A minibinder against a fungal aminoglycoside phosphotransferase domain-containing protein

The starting design is a 63-residue minibinder that lays a helix and part of a beta sheet against an aminoglycoside phosphotransferase domain-containing protein from Sordariomyceta. All structures and outcomes here come from a computer model and its scoring of the interface, not from measurement.

Target sequence, possibly one domain of the protein: MEFVEGVTMDELELEERQIVEKELEGHLATMRNLKSRHWGGPSGIVVPPYRVLNNSARPLWSMKIRDSEDLVFCHNDFSTHNVLVDPKTLKVNAILDWEYAGFFPQEFEGMYFRRPGPSVALGDEAHDEDELLSIMNANCLPL

Starting binder: SMVVEMRIKKFSDEEPDLKSVYLFDKDGVEVGEFNVYESQLELAIEVLKDLIGNPNAKVVYLN

Here is the predicted structure of the unmutated complex.
Amino acid sequence: MEFVEGVTMDELELEERQIVEKELEGHLATMRNLKSRHWGGPSGIVVPPYRVLNNSARPLWSMKIRDSEDLVFCHNDFSTHNVLVDPKTLKVNAILDWEYAGFFPQEFEGMYFRRPGPSVALGDEAHDEDELLSIMNANCLPL
Amino acid sequence: SMVVEMRIKKFSDEEPDLKSVYLFDKDGVEVGEFNVYESQLELAIEVLKDLIGNPNAKVVYLN
């Protein structure tokens, strides 16, 4: 049984999206209860979110184990087109595209679902790519 | 793609507290992977089933 019915969040009106945002903030809080000292996945190699990867000369990263469990579970592509919503109830049916997900510092989770568009800064929004790269460089193993 | 299956494996003999979680769609394509502490595995599975909108997602334990 497949639950693909609904609309993507970017198809909703502003007031409707604001209701969905409150549910997503709850889901983020639940995700942040998952903690780790280890970045990334089973290979020990980390692929950062696209906005960071796109600004890096280095596609793959080997990260040091953290001294404390201060990494949280992030989606890392949390834009409105990855949120399926029931248009009648405004409940989230599914969150899609988990390919960038993993354990990262909380600031890696760009909450791009707060407006339609991609998981990168647009217009005069603040860019965080250099700050995130600096965090990764400070925490990576030498190559 | 919607996740329908999670596969759980030991990460390594050297770090027995970690489990590797792999997420798959209906076509058998891997759509996510990460490591979770054994102590949080049950919570992680519950959280993921809710977020992916599939309470009946298959959970397979491999080793």

The binder's helix supplies a hydrophobic face. Leu43 and Ala44 rest on target Leu34, Val47 on target Thr30 and Leu48 on target Phe73, while Leu51 nestles among target His27, Met31, Ile95 and Trp98. On the third strand, Val31 makes a backbone hydrogen bond with target Glu99, and Phe34 and Val36 meet target Phe73 and Phe103. Other sheet and loop residues cover the target loop carrying His38 and Pro42. Each step alters the template, meaning the best design so far.

Step 1 makes two substitutions in the helix, Asp50 to Gln and Leu51 to Met, and the design ranks worse. Gln50 lies more fully against target His27 than the aspartate does, and Met51 keeps the leucine's partners and its backbone hydrogen bond to target Ile95. Flexible methionine may fit less well than branched leucine, but either change could be responsible.

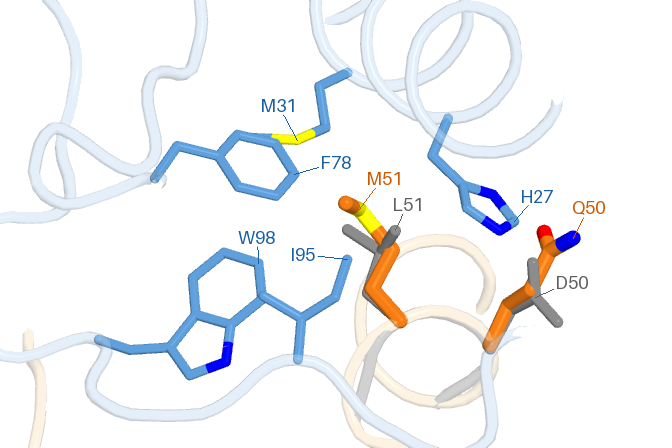
Leu51 to Met and Asp50 to Gln near target His27, Met31, Ile95 and Trp98, with old side chains gray, new ones orange and target residues blue. Only one of the repeated predictions is pictured each time, with dashes for its possible hydrogen bonds; the text follows the consensus of the predictions, so the two can differ.

Step 2 combines Met2 to Ile, Val3 to Met, Leu18 to Thr and Tyr37 to Thr, and the modelled interface deteriorates sharply. Met3 reaches target Trp98, but position 2 lets go of target Val4. The short threonines on the strands largely give up Leu18's contact with target His38 and Tyr37's with target Ser36 and Glu69. Val31 also loses its backbone bond to target Glu99, so the damage is probably cumulative.

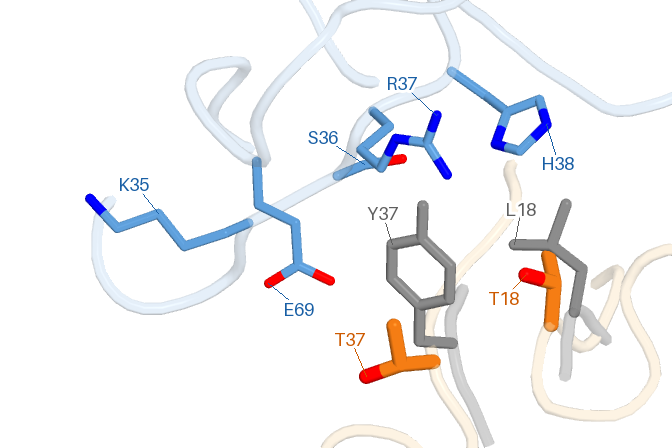
Tyr37 to Thr and Leu18 to Thr, with target Ser36, His38 and Glu69.

Step 3, Ile52 to Leu at the end of the helix, is computed to be unfavorable. Both isomers lean on target Trp98, so the contacts offer no explanation for the difference.

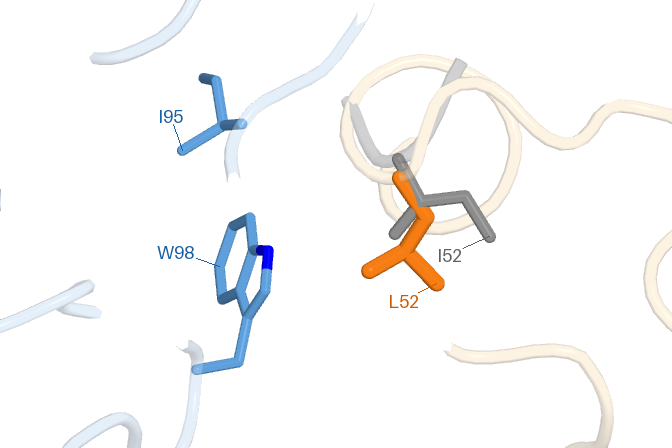
Ile52 to Leu beside target Ile95 and Trp98.

Step 4 changes Glu33 to Asp on the third strand and Leu43 to Lys in the helix, and the result is expected to be a stronger binder. Asp33 stays against target Pro42, and Lys43 still lies on target Leu34, presumably through its aliphatic stem. Leu48 gains contact with target Trp98, while Gln40 settles against target Lys35 and loses a hydrogen bond to the backbone of target Asn33. Neither substitution can be credited alone, and both enter the template.

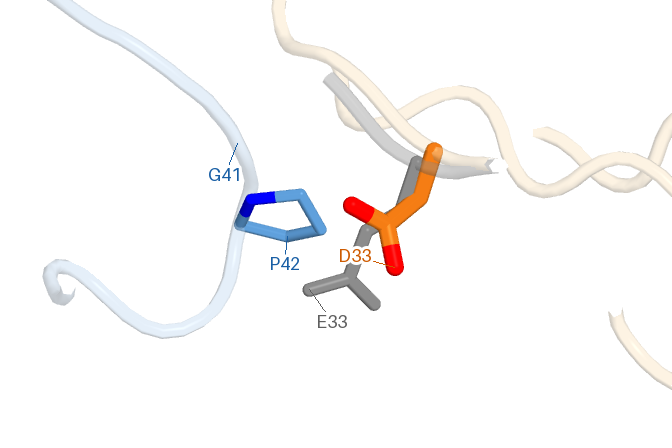
Glu33 to Asp next to target Gly41 and Pro42.

In step 5, Glu15 to Tyr in a binder loop, the modelled interface improves. Old and new side chains both contact target His38, but an aromatic ring offers the histidine a broader surface than a carboxylate on a flexible arm, which may account for the gain. Tyr15 is carried forward.

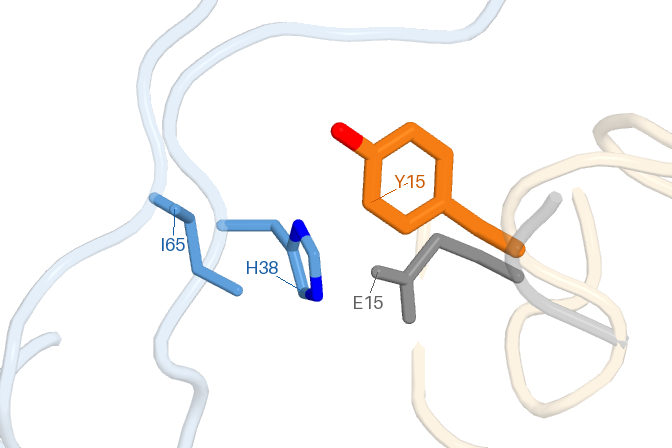
Glu15 to Tyr with target His38 and Ile65.

Step 6, Ser1 to Gly, ranks about level with the template and is not kept. In the template the serine only grazes target Asp97, and the glycine merely brushes target Leu96, so this terminal side chain seems to contribute little.

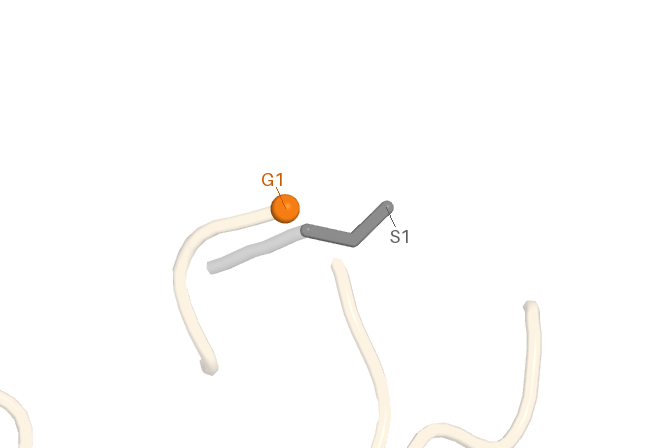
Ser1 to Gly, with no target residue near enough to be drawn.

Step 7, Gly53 to Leu in the loop after the helix, is inferior by the score. The glycine skims target Asn93 and Ala94, whereas the leucine rests on Asn93, but neighboring Ile52 loses its contact with target Trp98. Glycine often permits a tight turn at a helix end, and replacing it may disturb more useful packing than it adds.

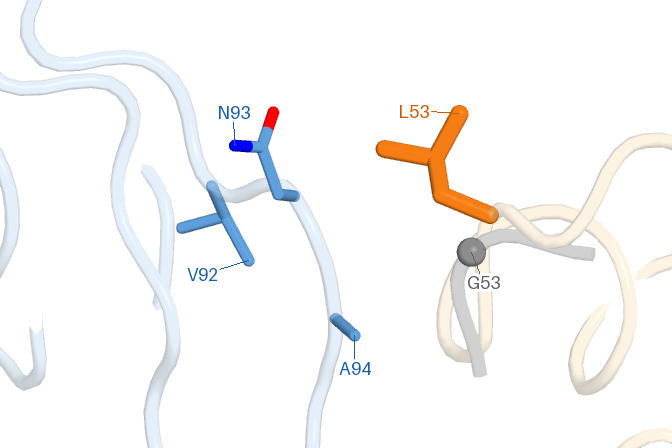
Gly53 to Leu near target Val92, Asn93 and Ala94.

Step 8, Ile52 to Val, is computed to be roughly neutral. The smaller side chain still reaches target Trp98; elsewhere, Leu51 loses packing against target Ile95 and Lys26 picks up target Glu2. Valine shares isoleucine's beta branch and leucine does not, which suggests that shape matters more than size here. The template keeps isoleucine.

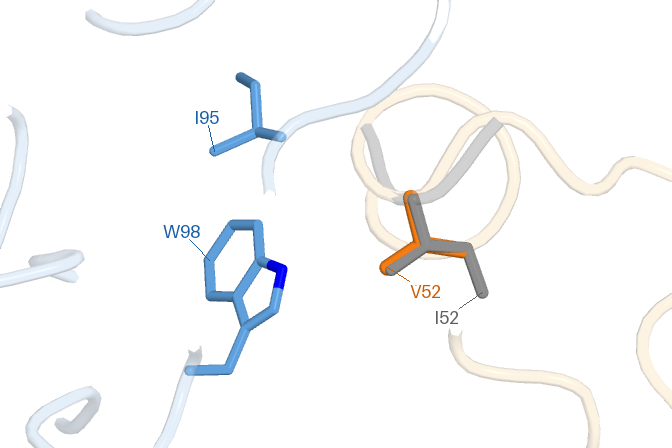
Ile52 to Val beside target Ile95 and Trp98.

Step 9 brings together Phe11 to Tyr, Phe34 to Leu, Ala44 to Gly and Val47 to Ala, and the design is expected to be a much weaker binder. Tyr11 keeps target Pro42 but loses Met63, while Leu34 on the binder touches target Phe73 and Phe103. The trimmed helix positions, 44 and 47, scarcely reach target Leu34 and Thr30, and binder Val36, Tyr37 and Leu48 also shed contacts. Hollowing out the helix face is a plausible cause, especially as glycine destabilizes helices, though it is not isolated here.

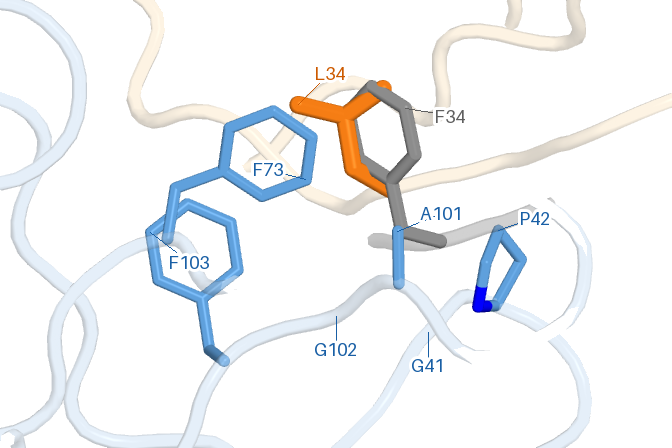
Phe34 to Leu among target Pro42, Phe73, Ala101 and Phe103.

Step 10, with Ser1 to Phe, Phe11 to Met, Leu18 to Ser and Val31 to Lys, ranks far worse. Lys31 adds a salt bridge to target Glu99 and a backbone bond to target Trp98, but Phe1 finds almost nothing to rest on. Met11 leaves target Pro42 and Met63 for His38, Ser18 loses the leucine's hold on that histidine, and Leu48 comes off target Trp98. The polar gains apparently cannot pay for the lost hydrophobic cover.

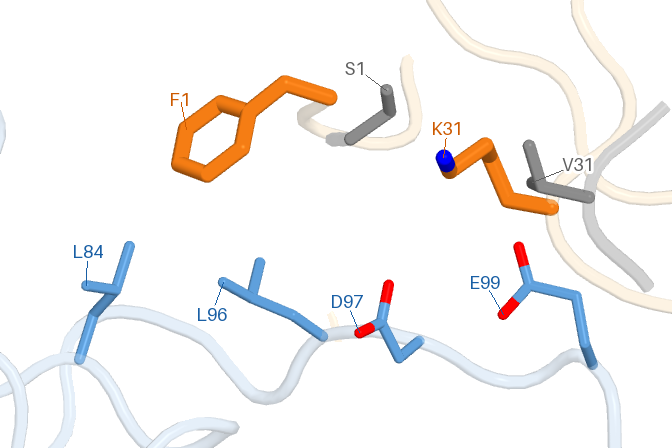
Val31 to Lys and Ser1 to Phe, with target Leu96, Asp97 and Glu99.

Step 11, Met2 to Leu, leaves the modelled interface about as good as before, and the template stands. The leucine retains target Val4 and adds Phe3, but extra contact so near the binder's terminus appears to be worth little.

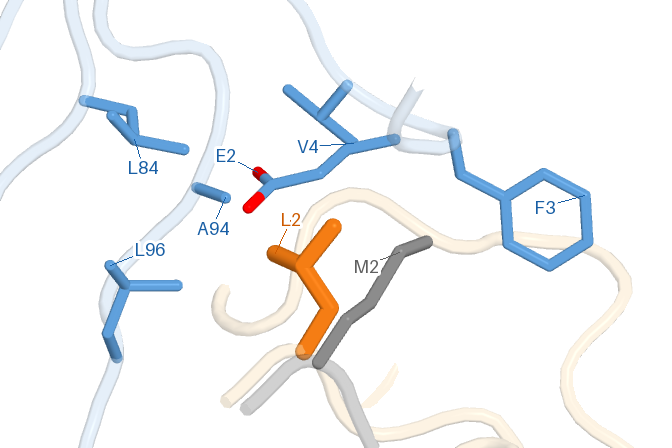
Met2 to Leu near target Glu2, Phe3 and Val4.

Step 12 introduces Tyr37 to Glu, Ala44 to Leu, Asp50 to Glu and Ile52 to Val, and the design is superior by the score. Glu37 preserves the tyrosine's hydrogen bond to target His38 and adds others to target Ser36 and the backbone of Arg37, although it sits near the like charge of target Glu69. Leu44 spans target Leu34 and Phe73, where alanine reaches only the former. Glu50 lies more firmly on target His27, and Val52 stays on target Trp98.

Nearby, Val31 gains a backbone bond to target Trp98, Phe34 reaches target Ala101, and Val47 meets target Leu34. Since Val52 alone is neutral, the richer hydrogen bonding and fuller helix face are the likelier contributors, but their shares cannot be separated. All four substitutions pass into the template.

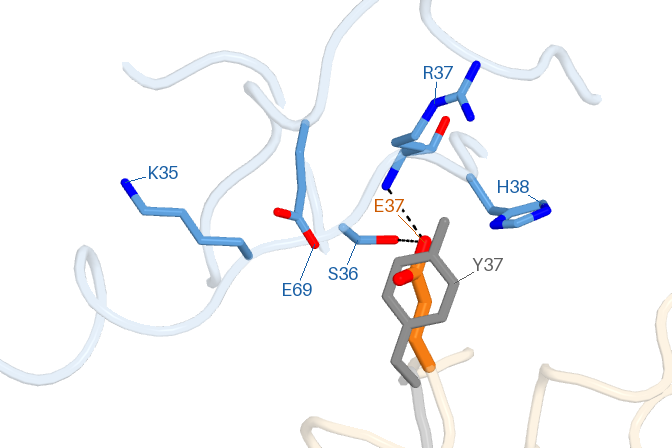
Tyr37 to Glu with target Ser36, Arg37, His38 and Glu69.

Step 13, Phe11 to Leu in a loop and Ser20 to Leu on the second strand, is computed to be unfavorable. Leu11 exchanges target Pro42 and Met63 for Ser43, while Leu20 touches target Pro42 as the serine does. Leu18 and Lys43 gain contacts, but Tyr15 slips off target Ile65 and Asn35 no longer lies snugly against target Gly41 and Pro42. The original large ring and small neighbor may suit this loop better.

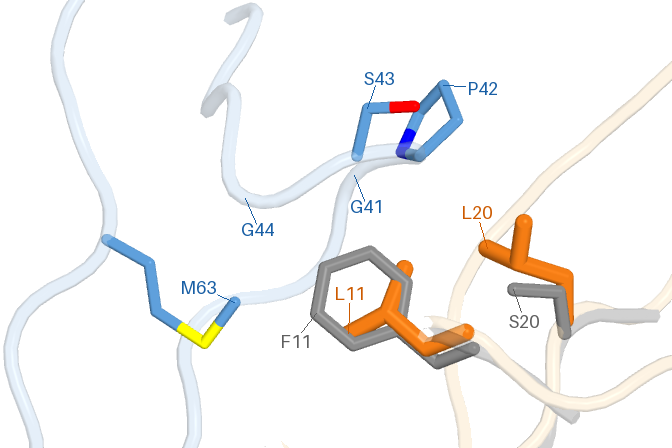
Phe11 to Leu and Ser20 to Leu around target Pro42, Ser43 and Met63.

With step 14, Phe34 to Lys, the modelled interface deteriorates severely. The lysine contacts the same target residues, Phe73, Ala101 and Gly102, and even hydrogen bonds to the Ala101 backbone, while Val31 loses its backbone bond to target Trp98. The likely cost is stripping water from a charged amine in a hydrophobic site that offers no salt bridge in return.

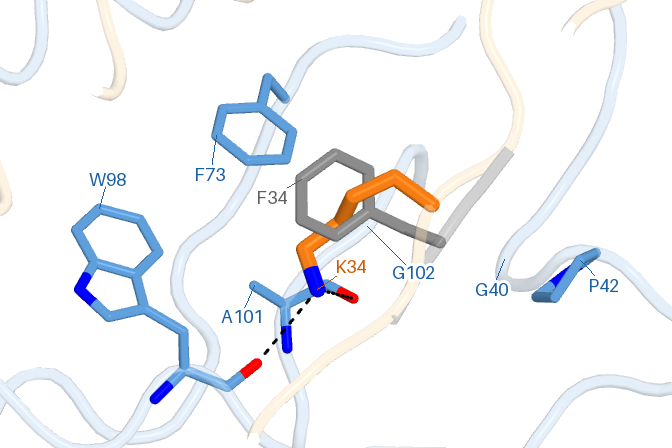
Phe34 to Lys among target Phe73, Trp98, Ala101 and Gly102.

Step 15 changes Ser20 to Asp, Leu23 to Ala, Val36 to Thr and Lys43 to Ala, and is far inferior by the score. Asp20 forms hydrogen bonds with target Ser43, and Phe11 shifts from target Pro42 and Met63 to Ser43 and Gly44. Meanwhile Ala23 cannot reach target Trp98, and Thr36 and Ala43 keep only glancing contact with target Phe103 and Leu34. Again, new polar bonds seem a poor exchange for nonpolar packing.

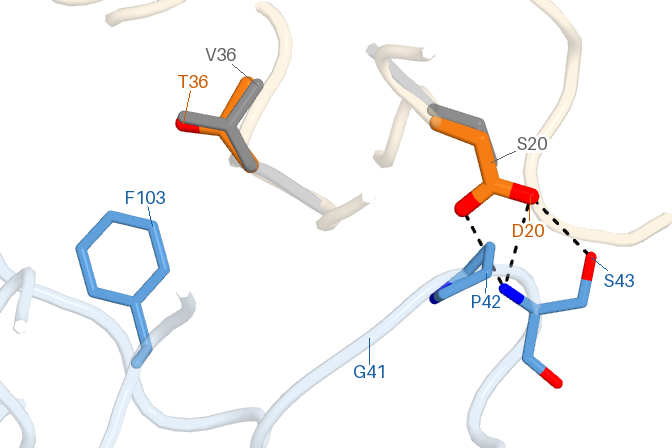
Ser20 to Asp and Val36 to Thr, with target Pro42, Ser43 and Phe103.

Step 16, Phe34 to Leu on its own, ranks about the same, so phenylalanine stays. Leucine holds target Phe73 and Gly102 and trades Ala101 for Phe103. Set beside the lysine result, this implies that the site needs a hydrophobic group but not necessarily a ring. It also points to the other substitutions in step 9, although the template there is different.

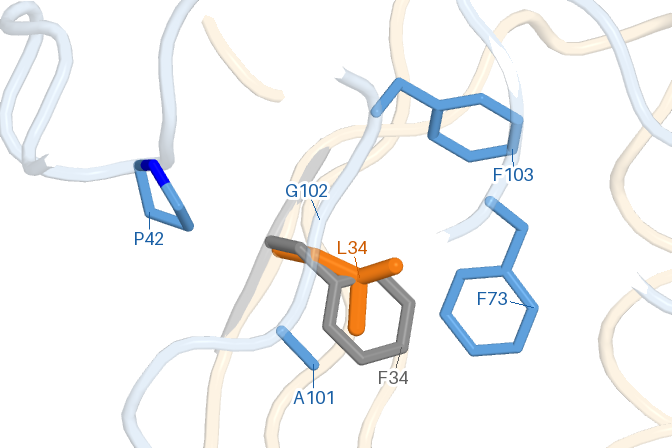
Phe34 to Leu with target Phe73, Ala101, Gly102 and Phe103.

Step 17, Gln40 to Lys in the helix, is expected to bind about as well as the template and is not adopted. The lysine keeps the hydrogen bond to the backbone of target Lys35 and gains a salt bridge with target Glu69, but gives up contact with target Leu34. These effects may cancel.

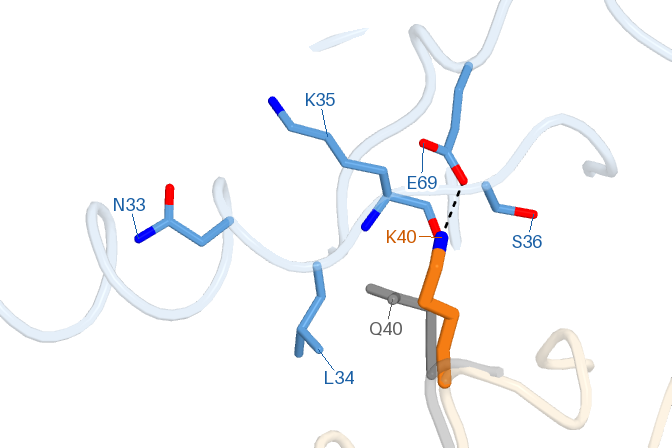
Gln40 to Lys near target Leu34, Lys35 and Glu69.

Step 18, Gln40 to Glu, is also equivalent by the score, and glutamine remains. Glutamate retains both the contact with target Leu34 and the bond to the Lys35 backbone, and Glu37 is no longer close to target Glu69. With neutral, positive and negative side chains faring alike, charge seems unimportant at this position.

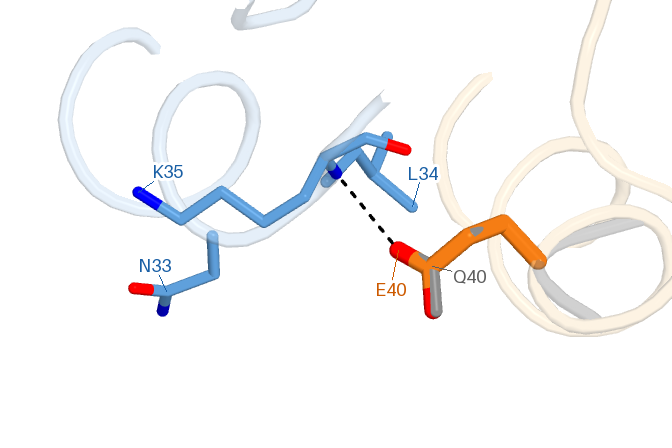
Gln40 to Glu near target Asn33, Leu34 and Lys35.

The best design overall is the template from step 12, which is predicted to be a far stronger binder than the start and has a confidently modelled interface. It carries Glu15 to Tyr, Glu33 to Asp, Tyr37 to Glu, Leu43 to Lys, Ala44 to Leu, Asp50 to Glu and Ile52 to Val.

Final binder: SMVVEMRIKKFSDEYPDLKSVYLFDKDGVEVGDFNVEESQLEKLIEVLKELVGNPNAKVVYLN

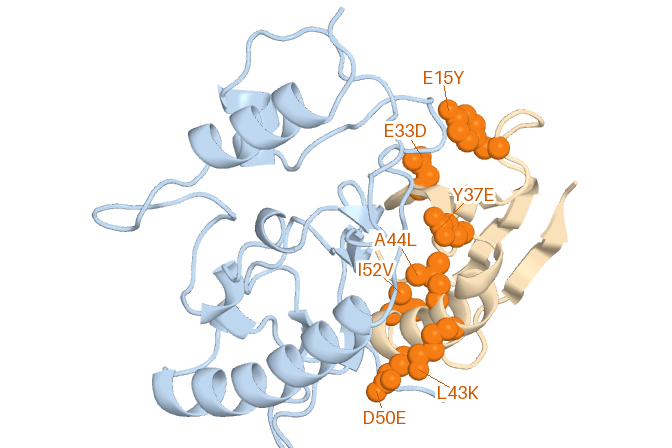
The final complex, with the target pale blue, the binder pale orange and side chains that differ from the start as orange spheres.

For this target, the predictions favor a well-filled hydrophobic face over its Leu34, Phe73, Trp98 and Phe103. The binder's helix provides this through Leu44, Val47, Leu48, Leu51 and a beta-branched residue at 52. The sheet adds Leu23, Val36 and phenylalanine or leucine at 34, with backbone pairing from position 31 to target Trp98 and Glu99. Around the target's His38 and Pro42 loop, the favored designs have Phe11, an aromatic ring at 15 and Leu18, together with hydrogen bonding from Asn35 and Glu37. Binder positions 1 and 2 tolerate the single substitutions tried, and position 40 accepts long polar side chains of either charge.

The predictions argue against lysine at binder position 34, leucine at 52, a bulky replacement for Gly53, and combinations that shrink several contacting side chains at once. Added hydrogen bonds look most useful when the hydrophobic packing around them stays intact.